The target is a DUF2793 domain-containing protein from an unclassified Ruegeria.

Target sequence, possibly one domain of the protein: MTVEPSPGGLSEGARLPDNAMVLINTAYYGLPPVESGWWYFKVDGQIYRANPSSRVILERVTHLANAAFKS

Starting nanobody, numbered sequentially along the chain: QVQLQESGGGLVQPGGSLRLSCSASGSTDNIEIMGWYRQALGKQRELVANIFSPGDTLYIDSVKGRFTISRDNAKNMVYLQMNSLKPEDTAVYFCNAFALLRGMPGAMPQYWGQGTQVTVSS

Here is the predicted structure of the unmutated complex.
Amino acid sequence: MTVEPSPGGLSEGARLPDNAMVLINTAYYGLPPVESGWWYFKVDGQIYRANPSSRVILERVTHLANAAFKS
Amino acid sequence: QVQLQESGGGLVQPGGSLRLSCSASGSTDNIEIMGWYRQALGKQRELVANIFSPGDTLYIDSVKGRFTISRDNAKNMVYLQMNSLKPEDTAVYFCNAFALLRGMPGAMPQYWGQGTQVTVSS
């Protein structure tokens, strides 16, 4: 089965899917330090800041990652 | 690689207590974060409490002072003691875990249980 590509990823205000992974060691990817109110999550090759309590996506921040993350 | 199974849900009157249990099996040595989420009918799943590997805990404001999360590492169990229950605590409660996975440095996948129903009704 061919999976259709996701043209823009998940939108602000969407909920994290069950397959979201929390990022650890975010300095390796060149990401700013985690702040109160959100964690970094990886979903389908994209990086999001999302509230871990509500699971609401605040913004996509893939563009902040260095070459270790980007292809 | 991690399987989670909840138990202990049920019907209880307002002001009552329940203790939820979550049994972890599989590759449990690498679990770093465990917790409970809940989902009420017509609402989105929300955090209730987390417990982190060093033992630190986190609760949402609406349950602080009433709910206690704890962990028995020897038995791979996480518990949620729920006291002073209110009708607004009615929900399906899900056990959740984040665990390190070999070949995936820098990220932890999450795992979910099937859920256990808690109903607080007079």
């Amino acid at each position: 089965m061919t999976v259709e590509p996701s043209p823009g990823g998940l939108s602000e205000g969407a909920r994290l899917p069950d397959n979201a992974m929390v990022l650890i060691n975010t300095a390796y990817y060149g990401l700013p330090p985690v702040e109160s109110g959100w964690w970094y999550f990886k979903v389908d090759g994209q990086i999001y800041r999302a509230n871990p309590s509500s699971r609401v996506i605040l913004e996509r921040v893939t563009h902040l990652a260095n070459a270790a993350f980007k292809s | 690689q991690v399987q989670l199974q909840e138990s202990g849900g049920g019907l209880v009157q307002p002001g009552g207590s329940l203790r939820l249990s979550c049994s972890a099996s599989g590759s449990t040595d690498n679990i770093e974060i465990m917790g409970w989420y809940r989902q009420a009918l017509g609402k989105q799943r929300e955090l209730v409490a987390n417990i982190f590997s060093p033992g630190d805990t986190l609760y949402i404001d609406s349950v602080k002072g009433r709910f206690t999360i704890s962990r028995d590492n020897a038995k791979n169990m996480v518990y949620l003691q729920m006291n002073s229950l209110k009708p607004e605590d009615t929900a399906v409660y899900f056990c959740n875990a984040f665990a390190l996975l070999r070949g995936m440095p820098g990220a932890m996948p999450q795992y979910w249980g099937q859920g256990t129903q808690v109903t607080v009704s007079s």

All structures and binding changes described here are a computational model's predictions, not experimental observations.

## Variant 1: A107V + M108L

The first variant combined A107V + M108L in CDR3 and was more likely to bind, by the model. The binder's A107 had rested against target M21, and valine extended that contact to L23 and Y29. L108 kept methionine's backbone hydrogen bond with target V22 and its packing against V22 and I24. Nearby, binder M104 traded target M21 for K42.

Better coverage of a hydrophobic patch is a plausible explanation, though neither change was tested alone. This variant became the current lead.

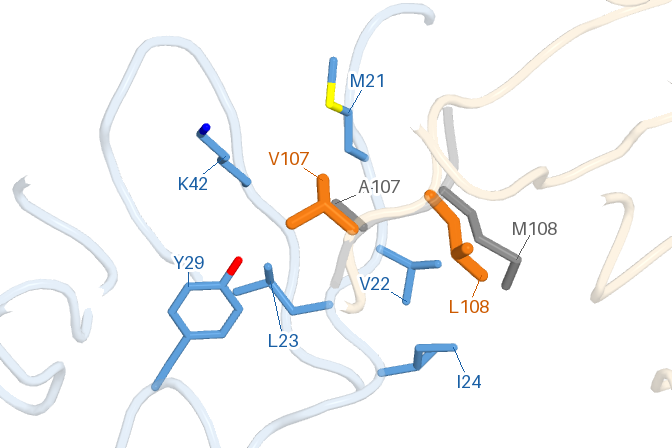
A107V + M108L near target M21, V22, L23, I24 and Y29, with old side chains in gray, new ones in orange and target residues in blue. These views use one predicted model apiece and draw its polar contacts as dashes; the discussion ignores those that don't recur across predictions.

## Variant 2: F98M

F98M, also in CDR3, was predicted to be beneficial. Phenylalanine had lain against target V22 and F41, while methionine touched V22 and W39. Binder Q110 picked up a contact with target V22, although the hydrogen bonds from binder Y37 and Q110 to the backbones of target P52 and D18, respectively, disappeared.

A flexible hydrophobic chain may fit beside these aromatic residues more easily than a rigid ring. F98M was carried forward.

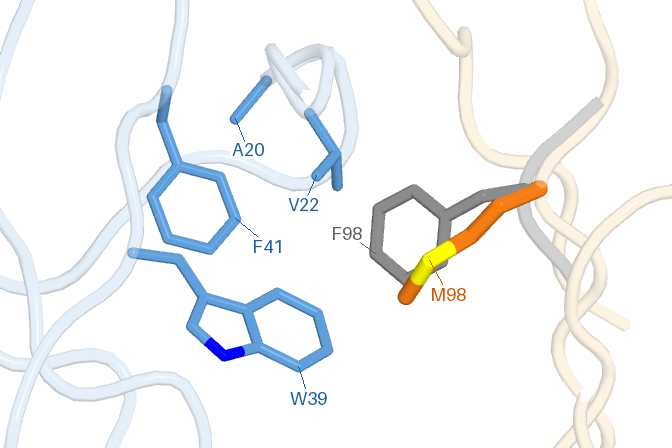
F98M beside target V22, W39 and F41.

## Variant 3: S53T + G106H

Pairing S53T in CDR2 with G106H in CDR3 was computed to be unfavorable. Binder position 53 had no consistent target contact with either side chain. H106 preserved glycine's backbone hydrogen bond with target I24, hydrogen-bonded to N25 and leaned against Y28 and Y29.

However, binder P105 lost its hold on those same tyrosines, and binder M104 moved from target K42 back to M21. The histidine may have replaced existing contacts more than it added to them. The current lead stayed.

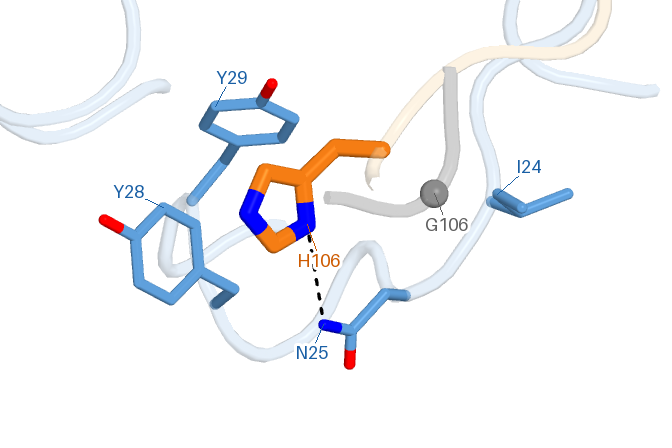
G106H with target I24, N25, Y28 and Y29.

## Variant 4: G106D + P109Q

With G106D + P109Q, the nanobody was much less likely to bind, by the model, which could no longer place it reliably on the target. In the current lead, G106 shared a backbone hydrogen bond with target I24, and P109 sat against target M21. A negative charge at this largely hydrophobic surface could be costly, as could losing proline's rigidity. Both changes were dropped.

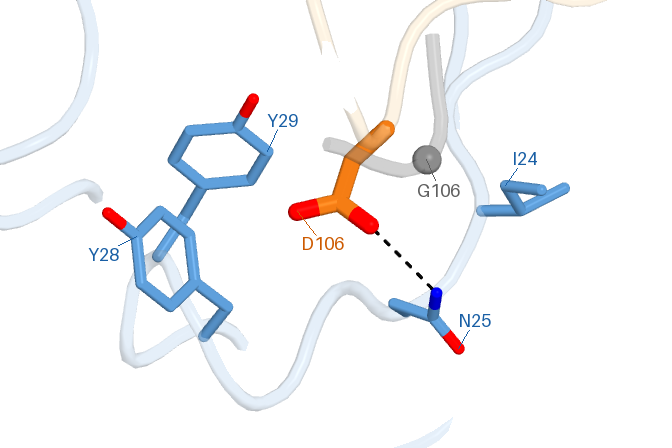
G106D near target I24, N25, Y28 and Y29.

## Variant 5: L101I + P105S

The CDR3 pair L101I + P105S was predicted to be strongly deleterious and gave no dependable binding pose. Binder L101 had only grazed target M21, whereas P105 had packed against target Y28 and made a backbone hydrogen bond to Y29. Proline rings stack well on tyrosines and restrain loops, and serine offers neither advantage. That makes P105S the likelier cause, without clearing L101I.

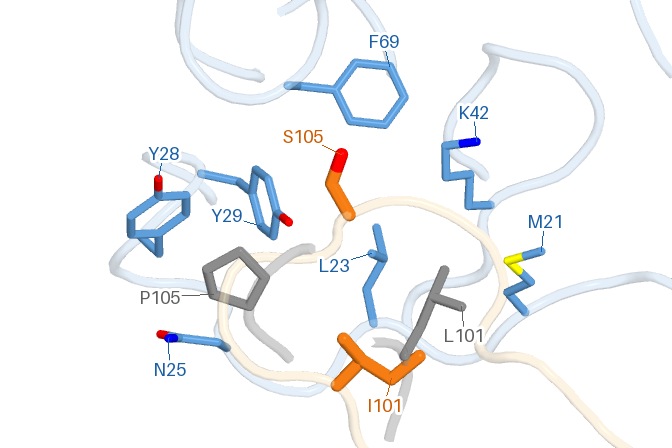
L101I + P105S overlaid on the earlier design's pose, near target M21, Y28 and Y29.

## Variant 6: P105F + G106L + L108R + Q110P

Next came P105F + G106L + L108R + Q110P, a combination computed to be highly unfavorable. The bound arrangement became uncertain. The original residues had engaged a run of the target: P105 at Y28 and Y29, G106 at I24, L108 at V22 and I24, and Q110 at V22 and the backbone of A20.

Arginine brought charge to a hydrophobic contact, and proline removed glutamine's ability to donate hydrogen bonds. With so much altered, no single change could be blamed.

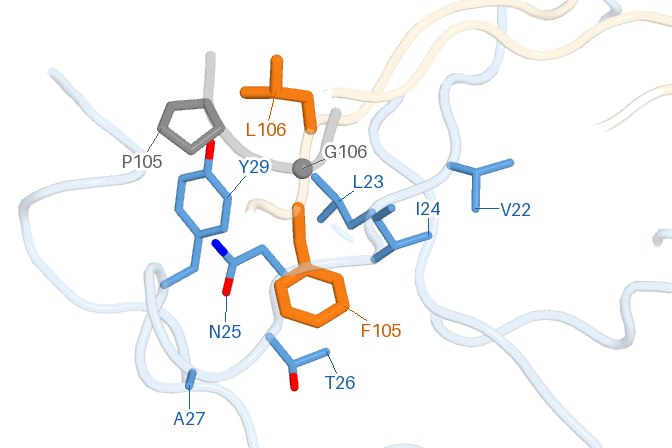
P105F + G106L overlaid on the earlier design's pose, near target L23, I24, N25 and Y29.

## Variant 7: G106E + P109L

G106E + P109L left the design far less likely to bind, by the model, with no well-defined complex. As in variant 4, an acid replaced the glycine bonded to target I24, and the proline against target M21 was removed. Leucine is hydrophobic enough to suit M21, so the charge at binder position 106 or an altered loop shape seemed a more plausible problem.

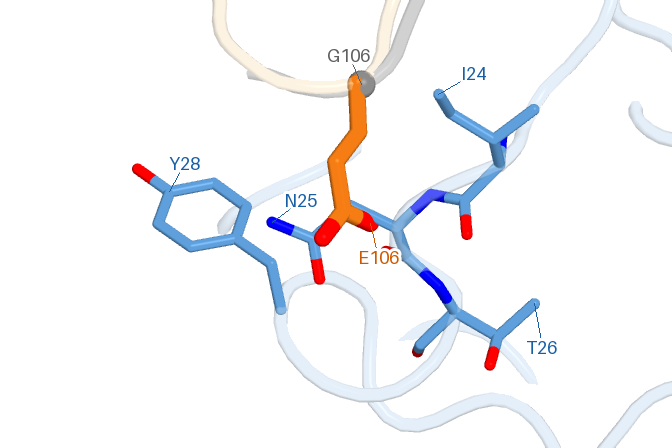
G106E overlaid on the earlier design's pose, beside target I24, N25, T26 and Y28.

## Variant 8: L108F

On its own, L108F was predicted to be severely deleterious, and the model found no convincing pose. Leucine had fitted against target V22 and I24 while its backbone hydrogen-bonded with V22. Phenylalanine is also hydrophobic, so size and shape were the probable issue. Its broad ring may not fit while the backbones stay close enough to pair.

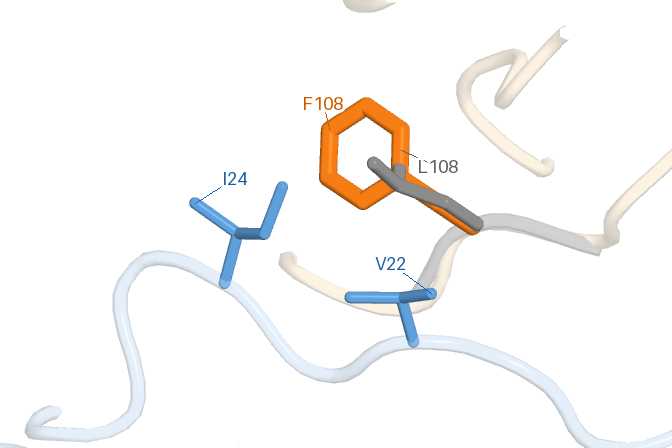
L108F next to target V22 and I24.

## Variant 9: P105L + G106F

The neighboring changes P105L + G106F were computed to be very unfavorable, leaving the nanobody's position unresolved. They replaced the proline against target Y28 and Y29 and the glycine bonded to target I24. A proline followed by a glycine often supports a tight turn, and bulky replacements may have distorted this one, however well they matched the tyrosines chemically.

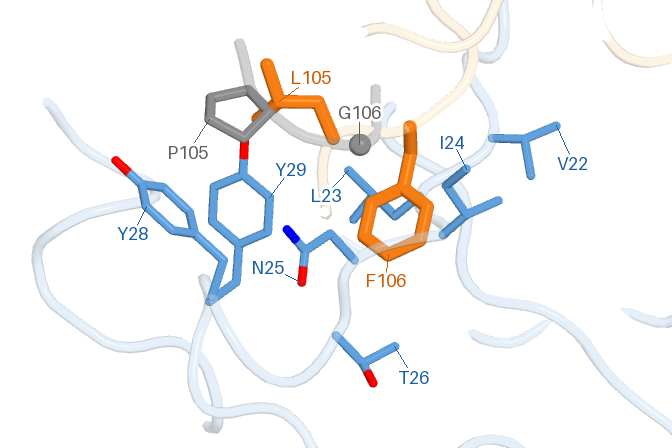
P105L + G106F overlaid on the earlier design's pose, near target I24, N25, Y28 and Y29.

## Variant 10: P109Q + Q110Y

A variant carrying P109Q + Q110Y was less likely to bind, by the model. Q109 still touched target M21. Y110 kept the contact with target V22, reached F41 and hydrogen-bonded to R55, but lacked glutamine's bond to the A20 backbone. Binder M104 gained target Y29 and F69, while binder M98 left target V22.

Target D18 lost both its salt bridge with binder R45 and its backbone hydrogen bond with binder W112. These losses may have outweighed the new packing, and the current lead remained. Since P109Q still allowed a pose here, G106D became the stronger suspect in variant 4.

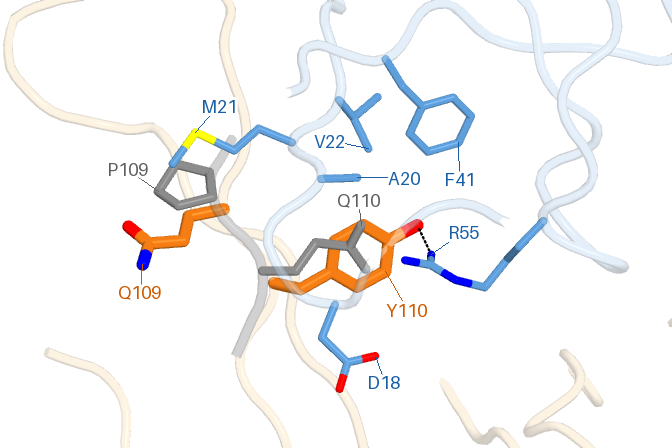
P109Q + Q110Y among target D18, A20, M21, V22, F41 and R55.

## Variant 11: F52L + P105A

F52L in CDR2 and P105A in CDR3 were together predicted to be strongly deleterious. No trustworthy pose emerged. Binder F52 had packed against target W39, and P105 against target Y28, with a backbone bond to Y29. Both replacements were smaller and may have weakened separate contacts at once. Every variant that replaced P105 had fared very poorly in the model, though always alongside other changes.

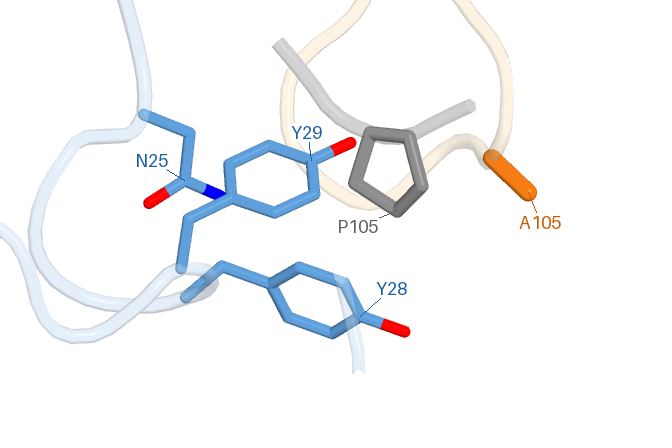
P105A overlaid on the earlier design's pose, near target N25, Y28 and Y29.

## Variant 12: D56N + L101D + M104D + G106H

D56N in CDR2, joined by L101D + M104D + G106H in CDR3, was computed to be favorable. Binder position 56 stayed clear of the target, and D101 gave up leucine's faint contact with target M21. Where M104 had packed against target K42, D104 only brushed K42 and Y29.

H106 retained the backbone bond with target I24 and settled against N25, Y28 and Y29. Binder P105 lost its contacts with those tyrosines and V107 left target Y29, while binder Y37 regained its bond to target P52.

Because G106H also appeared in variant 3, its value may depend on its companions. The aspartates might better suit exposed positions near a lysine, but no variant separated these effects. This became the current lead.

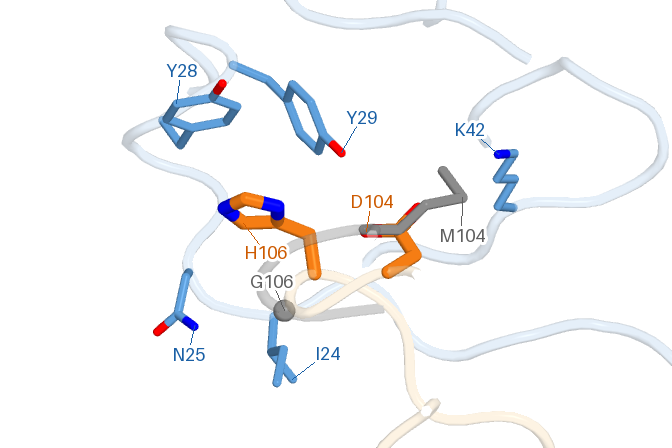
M104D + G106H with target I24, N25, Y28, Y29 and K42.

## Variant 13: L100I + Q110R

The model rated L100I + Q110R, both in CDR3, much less likely to bind and could not settle on a pose. Binder L100 had made only glancing contact with target I24, while Q110 hydrogen-bonded to the backbone of target A20. Arginine is longer and positively charged, so it may have crowded this site or been repelled by target R55. An effect of I100 on loop shape also remained possible.

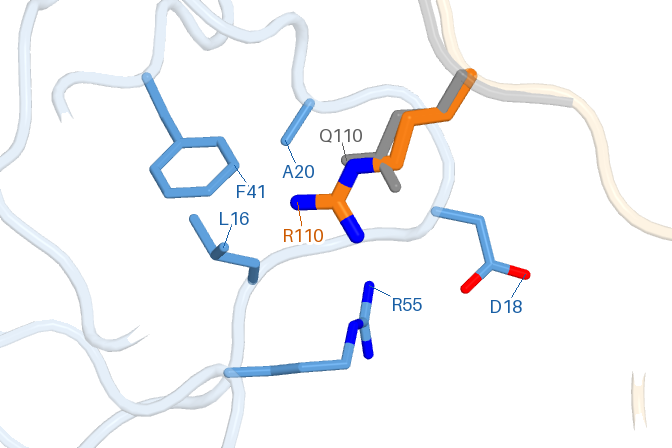
Q110R overlaid on the earlier design's pose, near target D18, A20, F41 and R55.

## Variant 14: L108M + Q110Y

Combining L108M + Q110Y was computed to be highly unfavorable, with no reliable placement on the target. Methionine had made the same contacts with target V22 and I24 in the starting design as leucine did here. Suspicion therefore fell more on losing Q110 and its bond to target A20. Still, Y110 had allowed a pose in variant 10, so the surrounding changes probably mattered too.

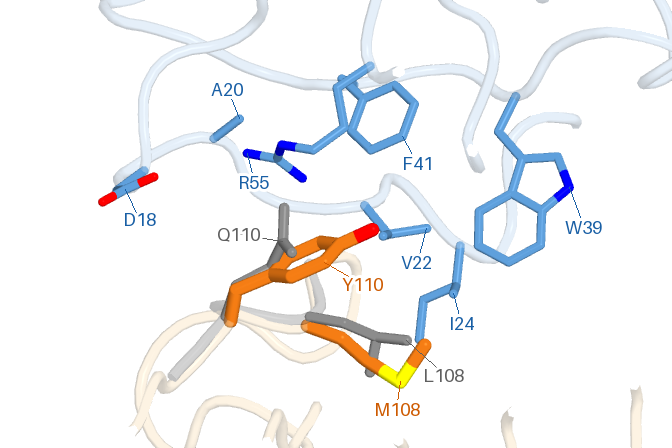
L108M + Q110Y near target A20, V22, I24, F41 and R55.

## Variant 15: E32I + L108V

E32I in CDR1, together with L108V, was predicted to be beneficial. Neither residue at binder position 32 touched the target consistently. V108 preserved the backbone bond with target V22 and the packing against V22 and I24, while binder M98 lost contact with V22.

Valine favors extended backbones, which could suit pairing with a target strand, but the contacts do not explain the gain. Both changes entered the current lead.

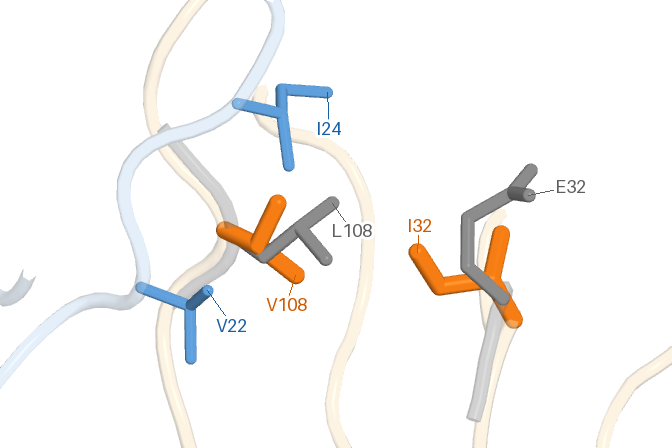
E32I + L108V, with target V22 and I24 shown.

## Variant 16: H106V + V107Y

With H106V + V107Y, binding was far less likely, by the model, and the pose was uncertain. Binder H106 had bonded to the backbone of target I24 and covered N25, Y28 and Y29, while V107 rested on target M21. Valine's branching may have strained the loop at 106, and tyrosine may have been too large for 107. Both were discarded.

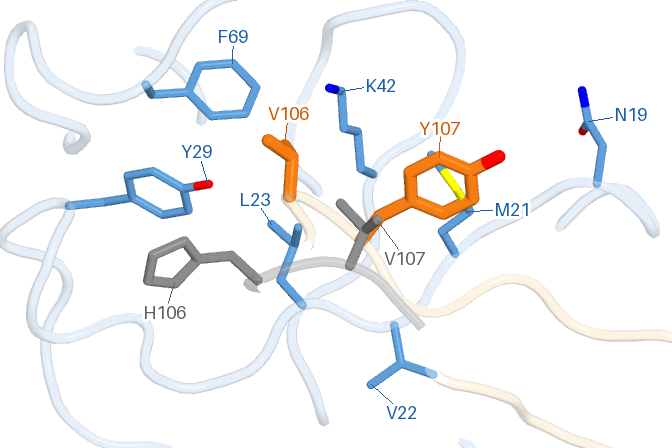
H106V + V107Y overlaid on the earlier design's pose, near target M21, L23 and Y29.

## Variant 17: H106I + Q110Y

The pair H106I + Q110Y was predicted to be severely deleterious, again without a credible pose. It removed both the histidine ring against target N25, Y28 and Y29 and the glutamine bonded to target A20. Like valine, isoleucine branches close to the backbone and may fit poorly at 106, although Q110Y had already featured in other unfavorable predictions.

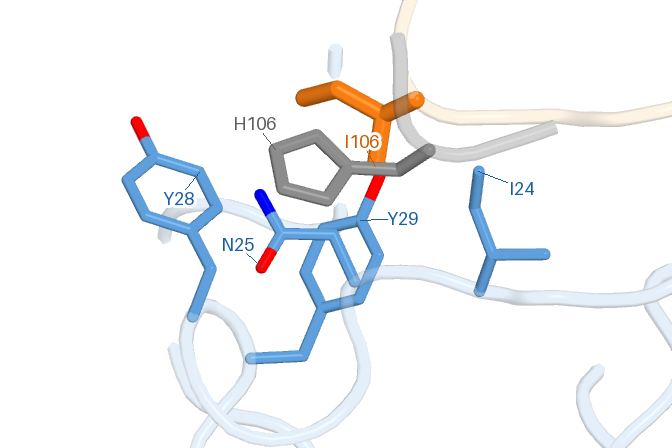
H106I beside target I24, N25, Y28 and Y29.

## Variant 18: L58N + V108L

L58N in CDR2, paired with V108L, was predicted to be roughly neutral. Binder position 58 made no lasting target contact before or after, and L108 reproduced valine's contacts with target V22 and I24. Binder M98 regained target V22, while binder Y37 lost its bond to target P52. Leucine and valine thus seemed similarly acceptable, leaving open whether E32I had driven the gain in variant 15. The current lead was kept.

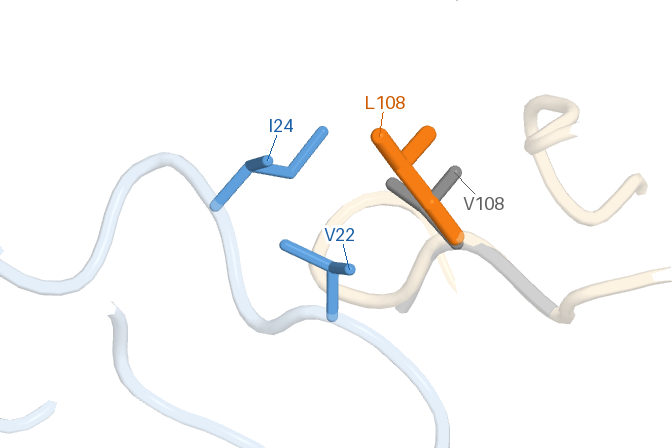
V108L against target V22 and I24.

## What this target wants from a binder

The best design was variant 15, which differed from the start by E32I + D56N + F98M + L101D + M104D + G106H + A107V + M108V. It had a confidently predicted interface and was much more likely to bind than the starting nanobody, by the model.

Final sequence: QVQLQESGGGLVQPGGSLRLSCSASGSTDNIIIMGWYRQALGKQRELVANIFSPGNTLYIDSVKGRFTISRDNAKNMVYLQMNSLKPEDTAVYFCNAMALDRGDPHVVPQYWGQGTQVTVSS

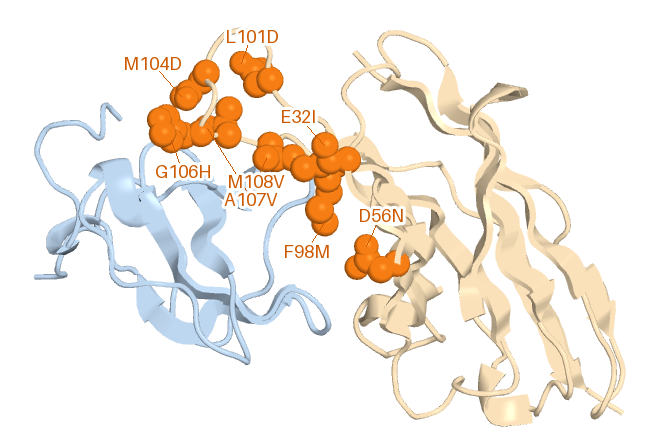
The final complex, with the target in pale blue, the binder in pale orange and side chains that differ from the start as orange spheres.

The predictions favor a CDR3 that runs along target residues 20 to 24, with backbone hydrogen bonds from binder 106 to target I24 and from binder 108 to target V22. Modest hydrophobic side chains suit this stretch: V107 and P109 against target M21, and valine or leucine at 108. Methionine is preferred to phenylalanine at binder 98, beside target W39, which binder I33 also contacts. Glutamine at 110 supplies the bond to target A20. Position 106 accepts glycine or, with suitable accompanying changes, histidine against the target's tyrosines.

The framework carries the rest of the modelled interface and was never varied. Binder R45 and W112 hold target D18, Y37 and W112 pack against target R55, L47 pairs with the backbone of target S53, and Q44 touches target R15.

The clearest thing to avoid is phenylalanine at 108. The predictions also disfavor replacing P105, P109 or Q110, or putting acidic or hydrophobic residues at 106, although that evidence comes only from combined changes.